# Nanobody substitutions against the protein-export protein SecB

A methionine on a helix near the C-terminus of SecB stands out at this site, with two aromatic rings and an arginine of the starting nanobody gathered around it. The site also takes in a second helix and a β-strand. Every structure and binding effect here comes from a prediction model, so each is a plausible estimate rather than a measurement.

Target sequence: MAQEITNDQANGQASQPQLVMQKIYVKDVSFEAPNAPQIFQEIGDSEQPQVQLNLGQKATDLGNDLYEVVLSLTLTCTIGQRTAYLAEVEQAGLFGIAGFSETDHAGIIGSYCPNLLFPYARQVISSLVLEGGFPPFLLQPINFDALFAEQQRRMMGGDDAPATLNS

Starting nanobody: QVQLQESGGGLVQPGGSLRLSCAASGFIDTIYGMRWYRQAPGEEREFVAFIYRRGRYTNYADSVKGRFTISRDNGKNTLYLQMNSLKPEDTAVYFCVAGRWYGDDSWGQGTQVTVSS

Structure prediction before any mutation:
Amino acid sequence: MAQEITNDQANGQASQPQLVMQKIYVKDVSFEAPNAPQIFQEIGDSEQPQVQLNLGQKATDLGNDLYEVVLSLTLTCTIGQRTAYLAEVEQAGLFGIAGFSETDHAGIIGSYCPNLLFPYARQVISSLVLEGGFPPFLLQPINFDALFAEQQRRMMGGDDAPATLNS
Amino acid sequence: QVQLQESGGGLVQPGGSLRLSCAASGFIDTIYGMRWYRQAPGEEREFVAFIYRRGRYTNYADSVKGRFTISRDNGKNTLYLQMNSLKPEDTAVYFCVAGRWYGDDSWGQGTQVTVSS
Repeated sequence: MAQEITNDQANGQASQPQLVMQKIYVKDVSFEAPNAPQIFQEIGDSEQPQVQLNLGQKATDLGNDLYEVVLSLTLTCTIGQRTAYLAEVEQAGLFGIAGFSETDHAGIIGSYCPNLLFPYARQVISSLVLEGGFPPFLLQPINFDALFAEQQRRMMGGDDAPATLNS
Repeated sequence: QVQLQESGGGLVQPGGSLRLSCAASGFIDTIYGMRWYRQAPGEEREFVAFIYRRGRYTNYADSVKGRFTISRDNGKNTLYLQMNSLKPEDTAVYFCVAGRWYGDDSWGQGTQVTVSS
């Protein structure tokens, strides 16, 4: 076992892998309630609020093994045909990532980083919704390991293009 | 959003070579990997090749291994597919695809490659 050569041991760049979160911060936040105050009369009526979450992510190489990863959450609530609110956060972290294989590096950015950033972003979204005068809303946990594994499987040639790519 | 524009398609004889290019612009930091797909008339889209945005790891469909090479320029905004030893079976519309960390993939409009005598 100790005599096997792994990518980490055979790669001089990867002899001591390091992953360090140096800072976590909000880069951008927004909240809009375009149909206030009239929309407040609709709360609790026969029409049920519908909430949709959209995820986004950016990863920027800053040099010297330093990366900014930004998780974007956009929460849209509608009642009937009218927008109740739109809440958005860009939650960022500054990560030192060194000495990993390309595959492990992709997993760190695609899964570890958003897993770590999400609870902070969730709290910002919840606070915005509450400050907007709407009923409290707490985002459900997201399994970023599963989401990234599925994305990675599709991108590595494991499947045909999903039907939603062109529909 | 990410915008993708393919070029370099055309008519080529069997055994010939062709180099496809794909220019990417827009929010490129949302991209984790790039792919080529192809679609022959009446068939479903077929994976051809993949490369990480960082540039070194590649993966190929068995049908093109040893003949096709995916690559990028140093600016990481242009994706290439070098196609050698072309066969009539390679005739298809070739699509450049940007895979985002999260969200839907971005697709180019495609470029036609025809391998025929």

Numbering runs sequentially along each chain, not by an antibody scheme. The methionine is target M155, and the starting nanobody is the first parent sequence.

## 1. R to Y at position 35

Computed binding goes down sharply with this CDR1 substitution. Binder R35 lies against target M155 and hydrogen-bonds to the backbone of target R154, whereas the variant has no reliable placement. A rigid ring may be too bulky for these surroundings.

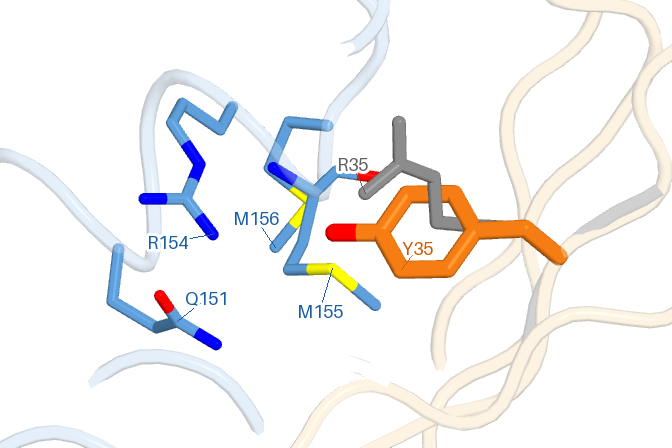
R to Y at position 35, overlaid on the parent pose, with the old side chain gray, the new one orange and target Q151, R154, M155 and M156 blue. Each close-up shows one of several predicted models, with close polar atoms joined by dashes; the text goes by what most predictions agree on, which may be fewer bonds.

## 2. R to T at position 100, Y to K at 102, D to T at 105

This CDR3 variant is predicted to bind far worse, and its pose is uncertain. It removes the ring that rests on target F144 and L147 and the salt bridge to target R154. Binder R100 bonds to target Q151 through its backbone, so that side chain may matter less, but the effects cannot be separated.

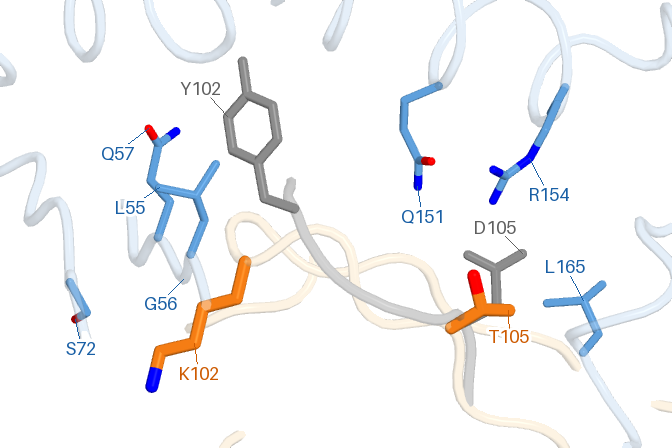
Y to K at position 102 and D to T at 105, overlaid on the parent pose near target Q57, Q151 and R154.

## 3. D to W at position 105

The variant scores far below the parent sequence. Binder D105 pairs with the positive charge of target R154, which tryptophan cannot do, and no dependable pose emerges. The lost salt bridge, the added bulk or both could be responsible.

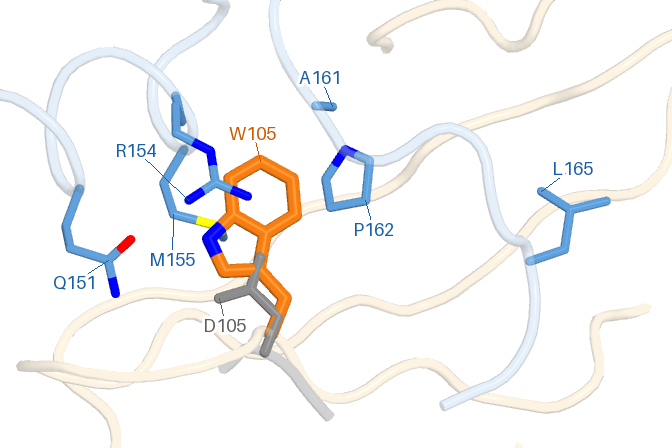
D to W at position 105, with target Q151, R154 and M155.

## 4. Y to L at position 32, R to S at 53, G to A at 99

Together these substitutions are expected to reduce affinity greatly. Binder Y32 sits against target F148, Q151 and M155, while binder R53 and G99 only graze the target. Losing the ring is a plausible cause, though the variant gives no trustworthy structure to confirm it.

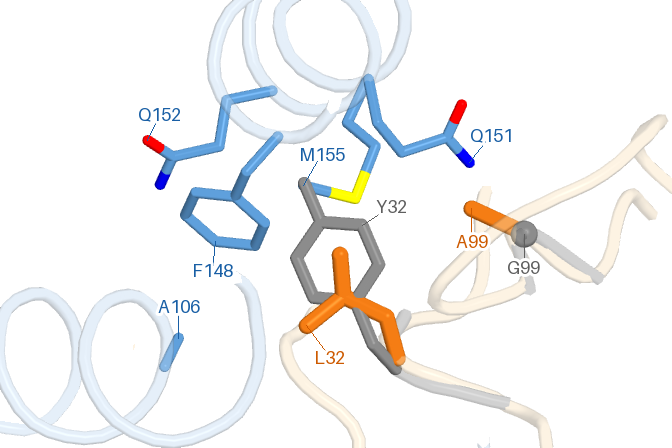
Y to L at position 32 and G to A at 99, with target F148, Q151 and M155.

## 5. Y to K at position 57

Lysine at this CDR2 position is predicted to bind worse. It keeps the tyrosine's backbone hydrogen bond and packing with target E102 but no longer reaches target M156. The contacts alone do not establish whether that loss or the new charge is to blame.

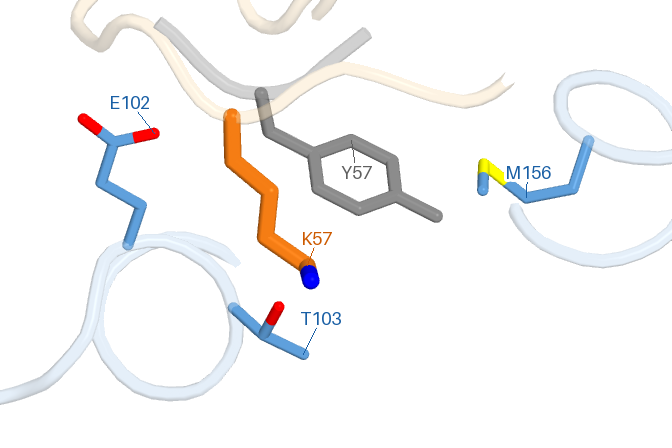
Y to K at position 57, with target E102, T103 and M156.

## 6. Y to Q at position 102

This substitution is predicted to destabilize the complex severely. Binder Y102 covers target Q57, F144 and L147 and hydrogen-bonds to the backbone of target G110. With glutamine the nanobody cannot be placed reliably, suggesting that an amide is a poor substitute for a ring on this largely nonpolar patch.

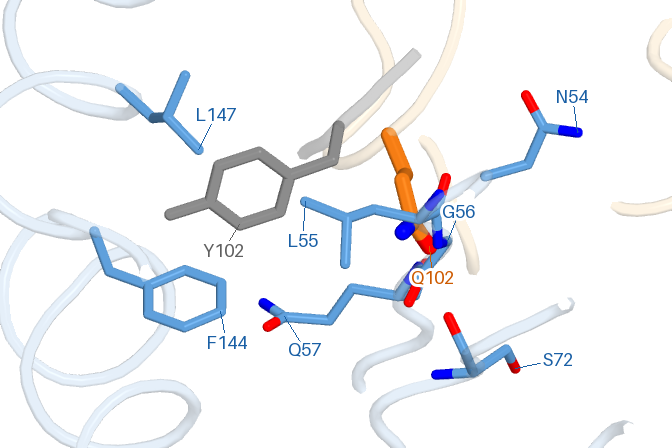
Y to Q at position 102, overlaid on the parent pose near target Q57, F144 and L147.

## 7. W to M at position 101

Computed binding drops steeply. Binder W101 spans target Q57 and A59 on the strand, A106, I109 and G110 on one helix, and F148 on the other. Methionine is also hydrophobic but probably too narrow to bridge all three elements, and the variant's pose is unresolved.

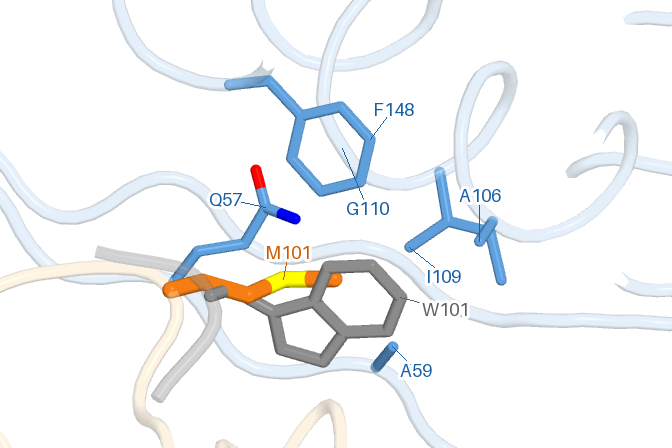
W to M at position 101, overlaid on the parent pose near target Q57, A106, I109 and F148.

## 8. Y to I at position 32, Y to V at 52, G to L at 99

The combination scores far below the parent sequence, which is still the starting nanobody. Two binder rings disappear: Y32 from beside target F148 and M155, and Y52 from target E102, T103, A106 and M156, along with its hydrogen bond to target Q152. Leucine may also crowd position 99, but no credible pose distinguishes these explanations.

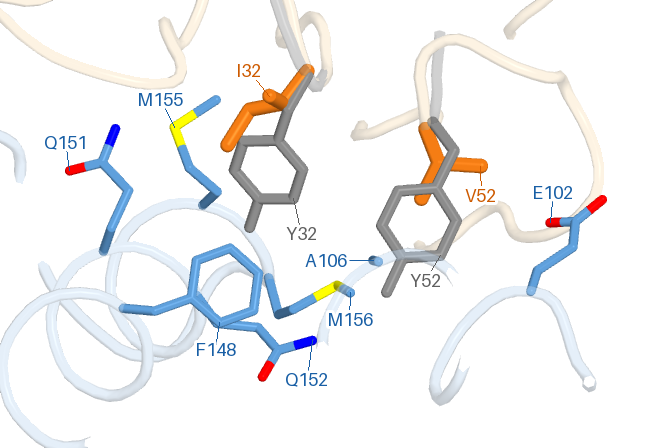
Y to V at position 52 and Y to I at 32, overlaid on the parent pose near target E102, F148, Q152 and M155.

## 9. Y to F at position 32, R to I at 54, Y to F at 102

This variant is predicted to bind better and becomes the parent sequence. Binder F32 keeps the tyrosine's contacts and adds target Q152. Binder I54 gives up the arginine's hydrogen bond to target H105 and settles against target A59, Y67 and I109. Binder F102 loses the bond to target G110 but holds its packing and extends to target L55 and G56.

Some packing by binder D29 and Y52 is lost. A better nonpolar fit seems to outweigh these costs, although no single substitution can take the credit.

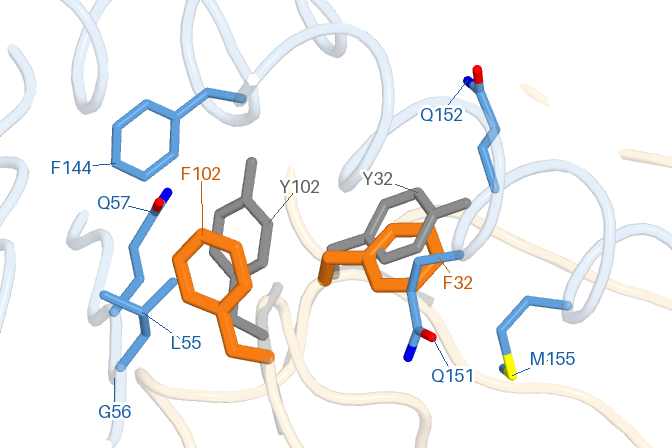
Y to F at positions 102 and 32, with target L55, Q57, F144, Q152 and M155.

## 10. Y to N at position 57

Computed binding is essentially unchanged, so the parent sequence stays. Asparagine trades the ring's packing on target E102, T103 and M156 for a hydrogen bond to T103, while binder W101 loses touch with target F148. Position 57 apparently does not require a ring, so the missing M156 contact is unlikely to explain the lysine result by itself.

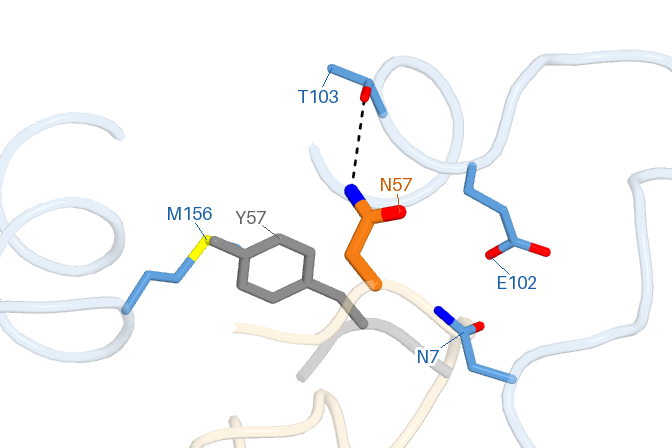
Y to N at position 57, with target E102, T103 and M156.

## 11. D to Q at position 29, F to W at 50, Y to S at 52

These substitutions are expected to reduce affinity substantially. In the parent sequence, D29 hydrogen-bonds to target A59 and T60, F50 rests on target M155 and M156, and Y52 contacts target A106 and Q152. The variant finds no convincing pose. A longer residue at 29, a larger ring at 50 and a gap at 52 could each contribute.

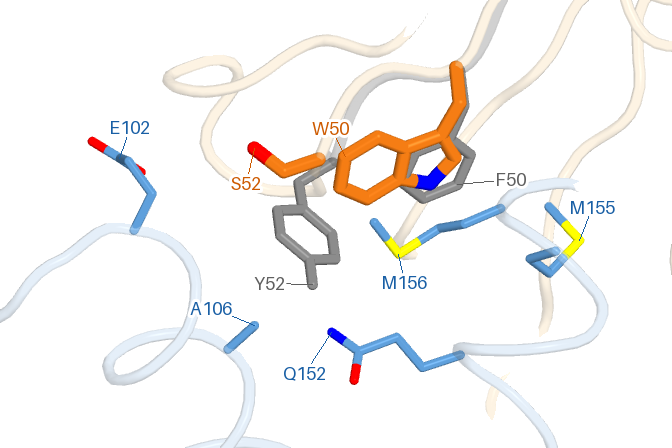
F to W at position 50 and Y to S at 52, overlaid on the parent pose near target A106, Q152, M155 and M156.

## 12. F to P at position 32

Proline here is predicted to destabilize the complex strongly. It removes the ring that meets target F148, Q151, Q152 and M155, and leaves the nanobody's placement uncertain. Proline also restricts the backbone and lacks an amide hydrogen, so it may distort CDR1.

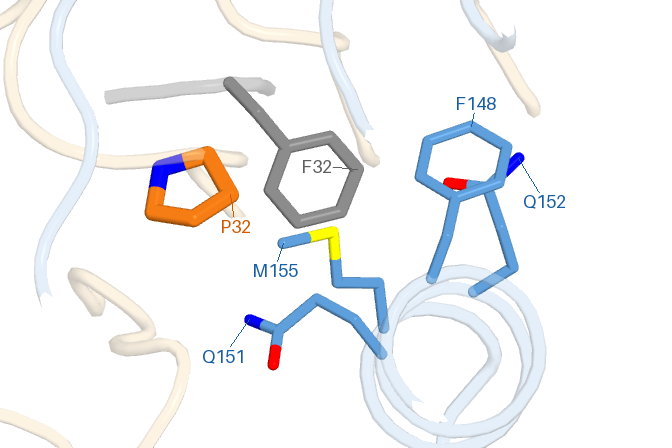
F to P at position 32, with target F148, Q151, Q152 and M155.

## 13. R to Y at position 35, F to A at 50, Y to E at 57

The variant scores about level with the parent sequence and is not carried forward. In a shifted pose, binder Y35 lies on target R154 and M155 and bonds to the backbone of target Q151, replacing the arginine's hydrogen bonds. Binder A50 keeps contact with target M155 but not M156, and binder E57 hydrogen-bonds to target E102 and T103.

Tyrosine at 35 is costly in variant 1 yet tolerated here. Shrinking residue 50 may make room for it, though the two backgrounds also differ elsewhere.

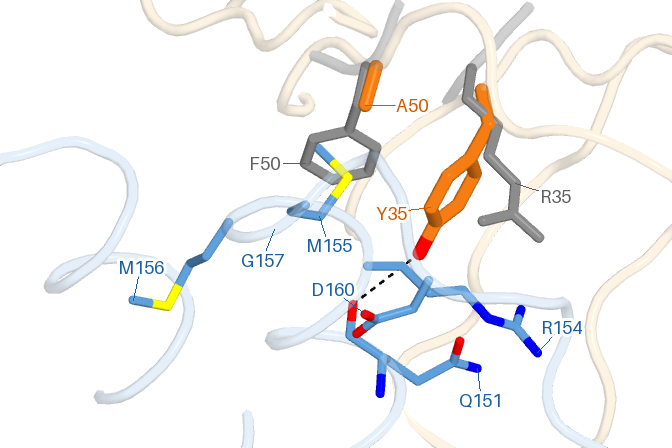
R to Y at position 35 and F to A at 50, with target Q151, R154, M155 and M156.

## 14. T to Y at position 30, R to Y at 35, I to H at 54

Computed binding falls a long way, with no reliable pose. Binder T30 only brushes target Q57 and K58, while histidine at 54 brings polarity to the patch of target A59, Y67 and I109. Binder Y35 is again combined with F50, which fits the crowding idea without proving it.

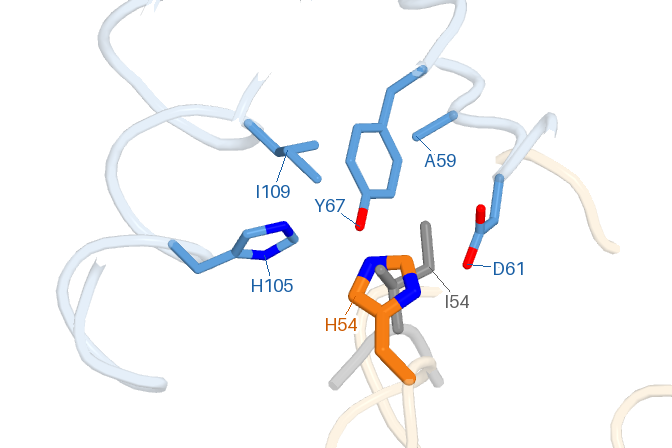
I to H at position 54, overlaid on the parent pose near target A59, Y67, H105 and I109.

## 15. R to I at position 35

Isoleucine is expected to enhance affinity greatly, and the substitution is kept. The arginine's hydrogen bonds to the backbone of target R154 and M155 give way to packing against R154, and the pose shifts. Binder Y52 moves its hydrogen bond from target Q152 to H105, and binder D29 regains packing on target A59. Binder F32 and F50 release target Q152 and M156, respectively.

A compact, neutral side chain may avoid both charge repulsion with target R154 and the bulk of tyrosine. Part of the gain may come from the rearrangement.

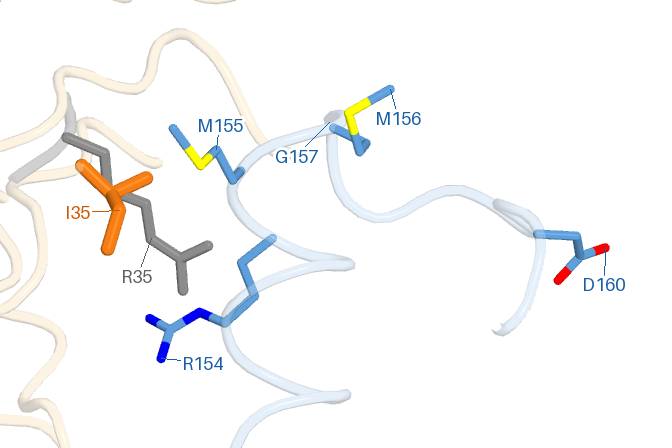
R to I at position 35, with target R154, M155 and M156.

## What the predictions favor

Variant 15 is the best design overall and is predicted to bind far better than the start, with a confidently modelled interface. It carries Y to F at positions 32 and 102, and R to I at positions 35 and 54.

Final sequence: QVQLQESGGGLVQPGGSLRLSCAASGFIDTIFGMIWYRQAPGEEREFVAFIYRIGRYTNYADSVKGRFTISRDNGKNTLYLQMNSLKPEDTAVYFCVAGRWFGDDSWGQGTQVTVSS

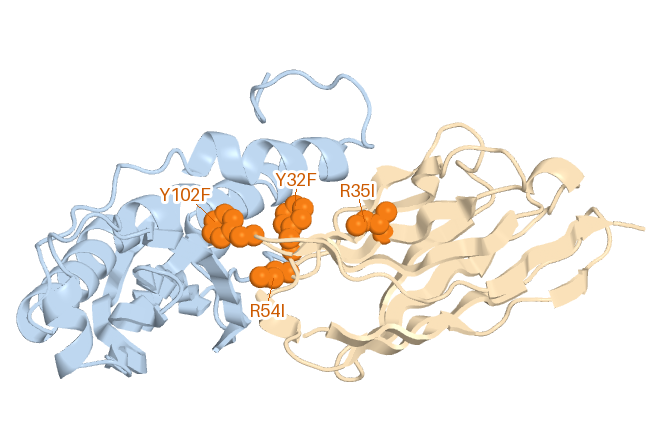
The whole final complex, with SecB pale blue, the nanobody pale orange and the side chains that differ from the start as orange spheres.

The predictions favor an aromatic core on the binder: W101 between the target's strand and helices, F102 on target F144 and L147, and F32 on target F148 and M155. Neither phenylalanine appears to need a hydroxyl. Beside this core they favor isoleucine at 35, against target R154. Isoleucine at 54, near target Y67, is supported only as part of a combination.

The favored design also retains its polar anchors, with binder D105 paired to target R154 and binder D29 bonded to the strand. It keeps Y52 as well, though neither D29 nor Y52 is tested alone. Position 57 accepts tyrosine or asparagine, and glutamate in one combination.

The predictions argue against giving up the rings at binder positions 32, 101 and 102, and against tryptophan at 105, lysine at 57, or tyrosine at 35 while F50 remains.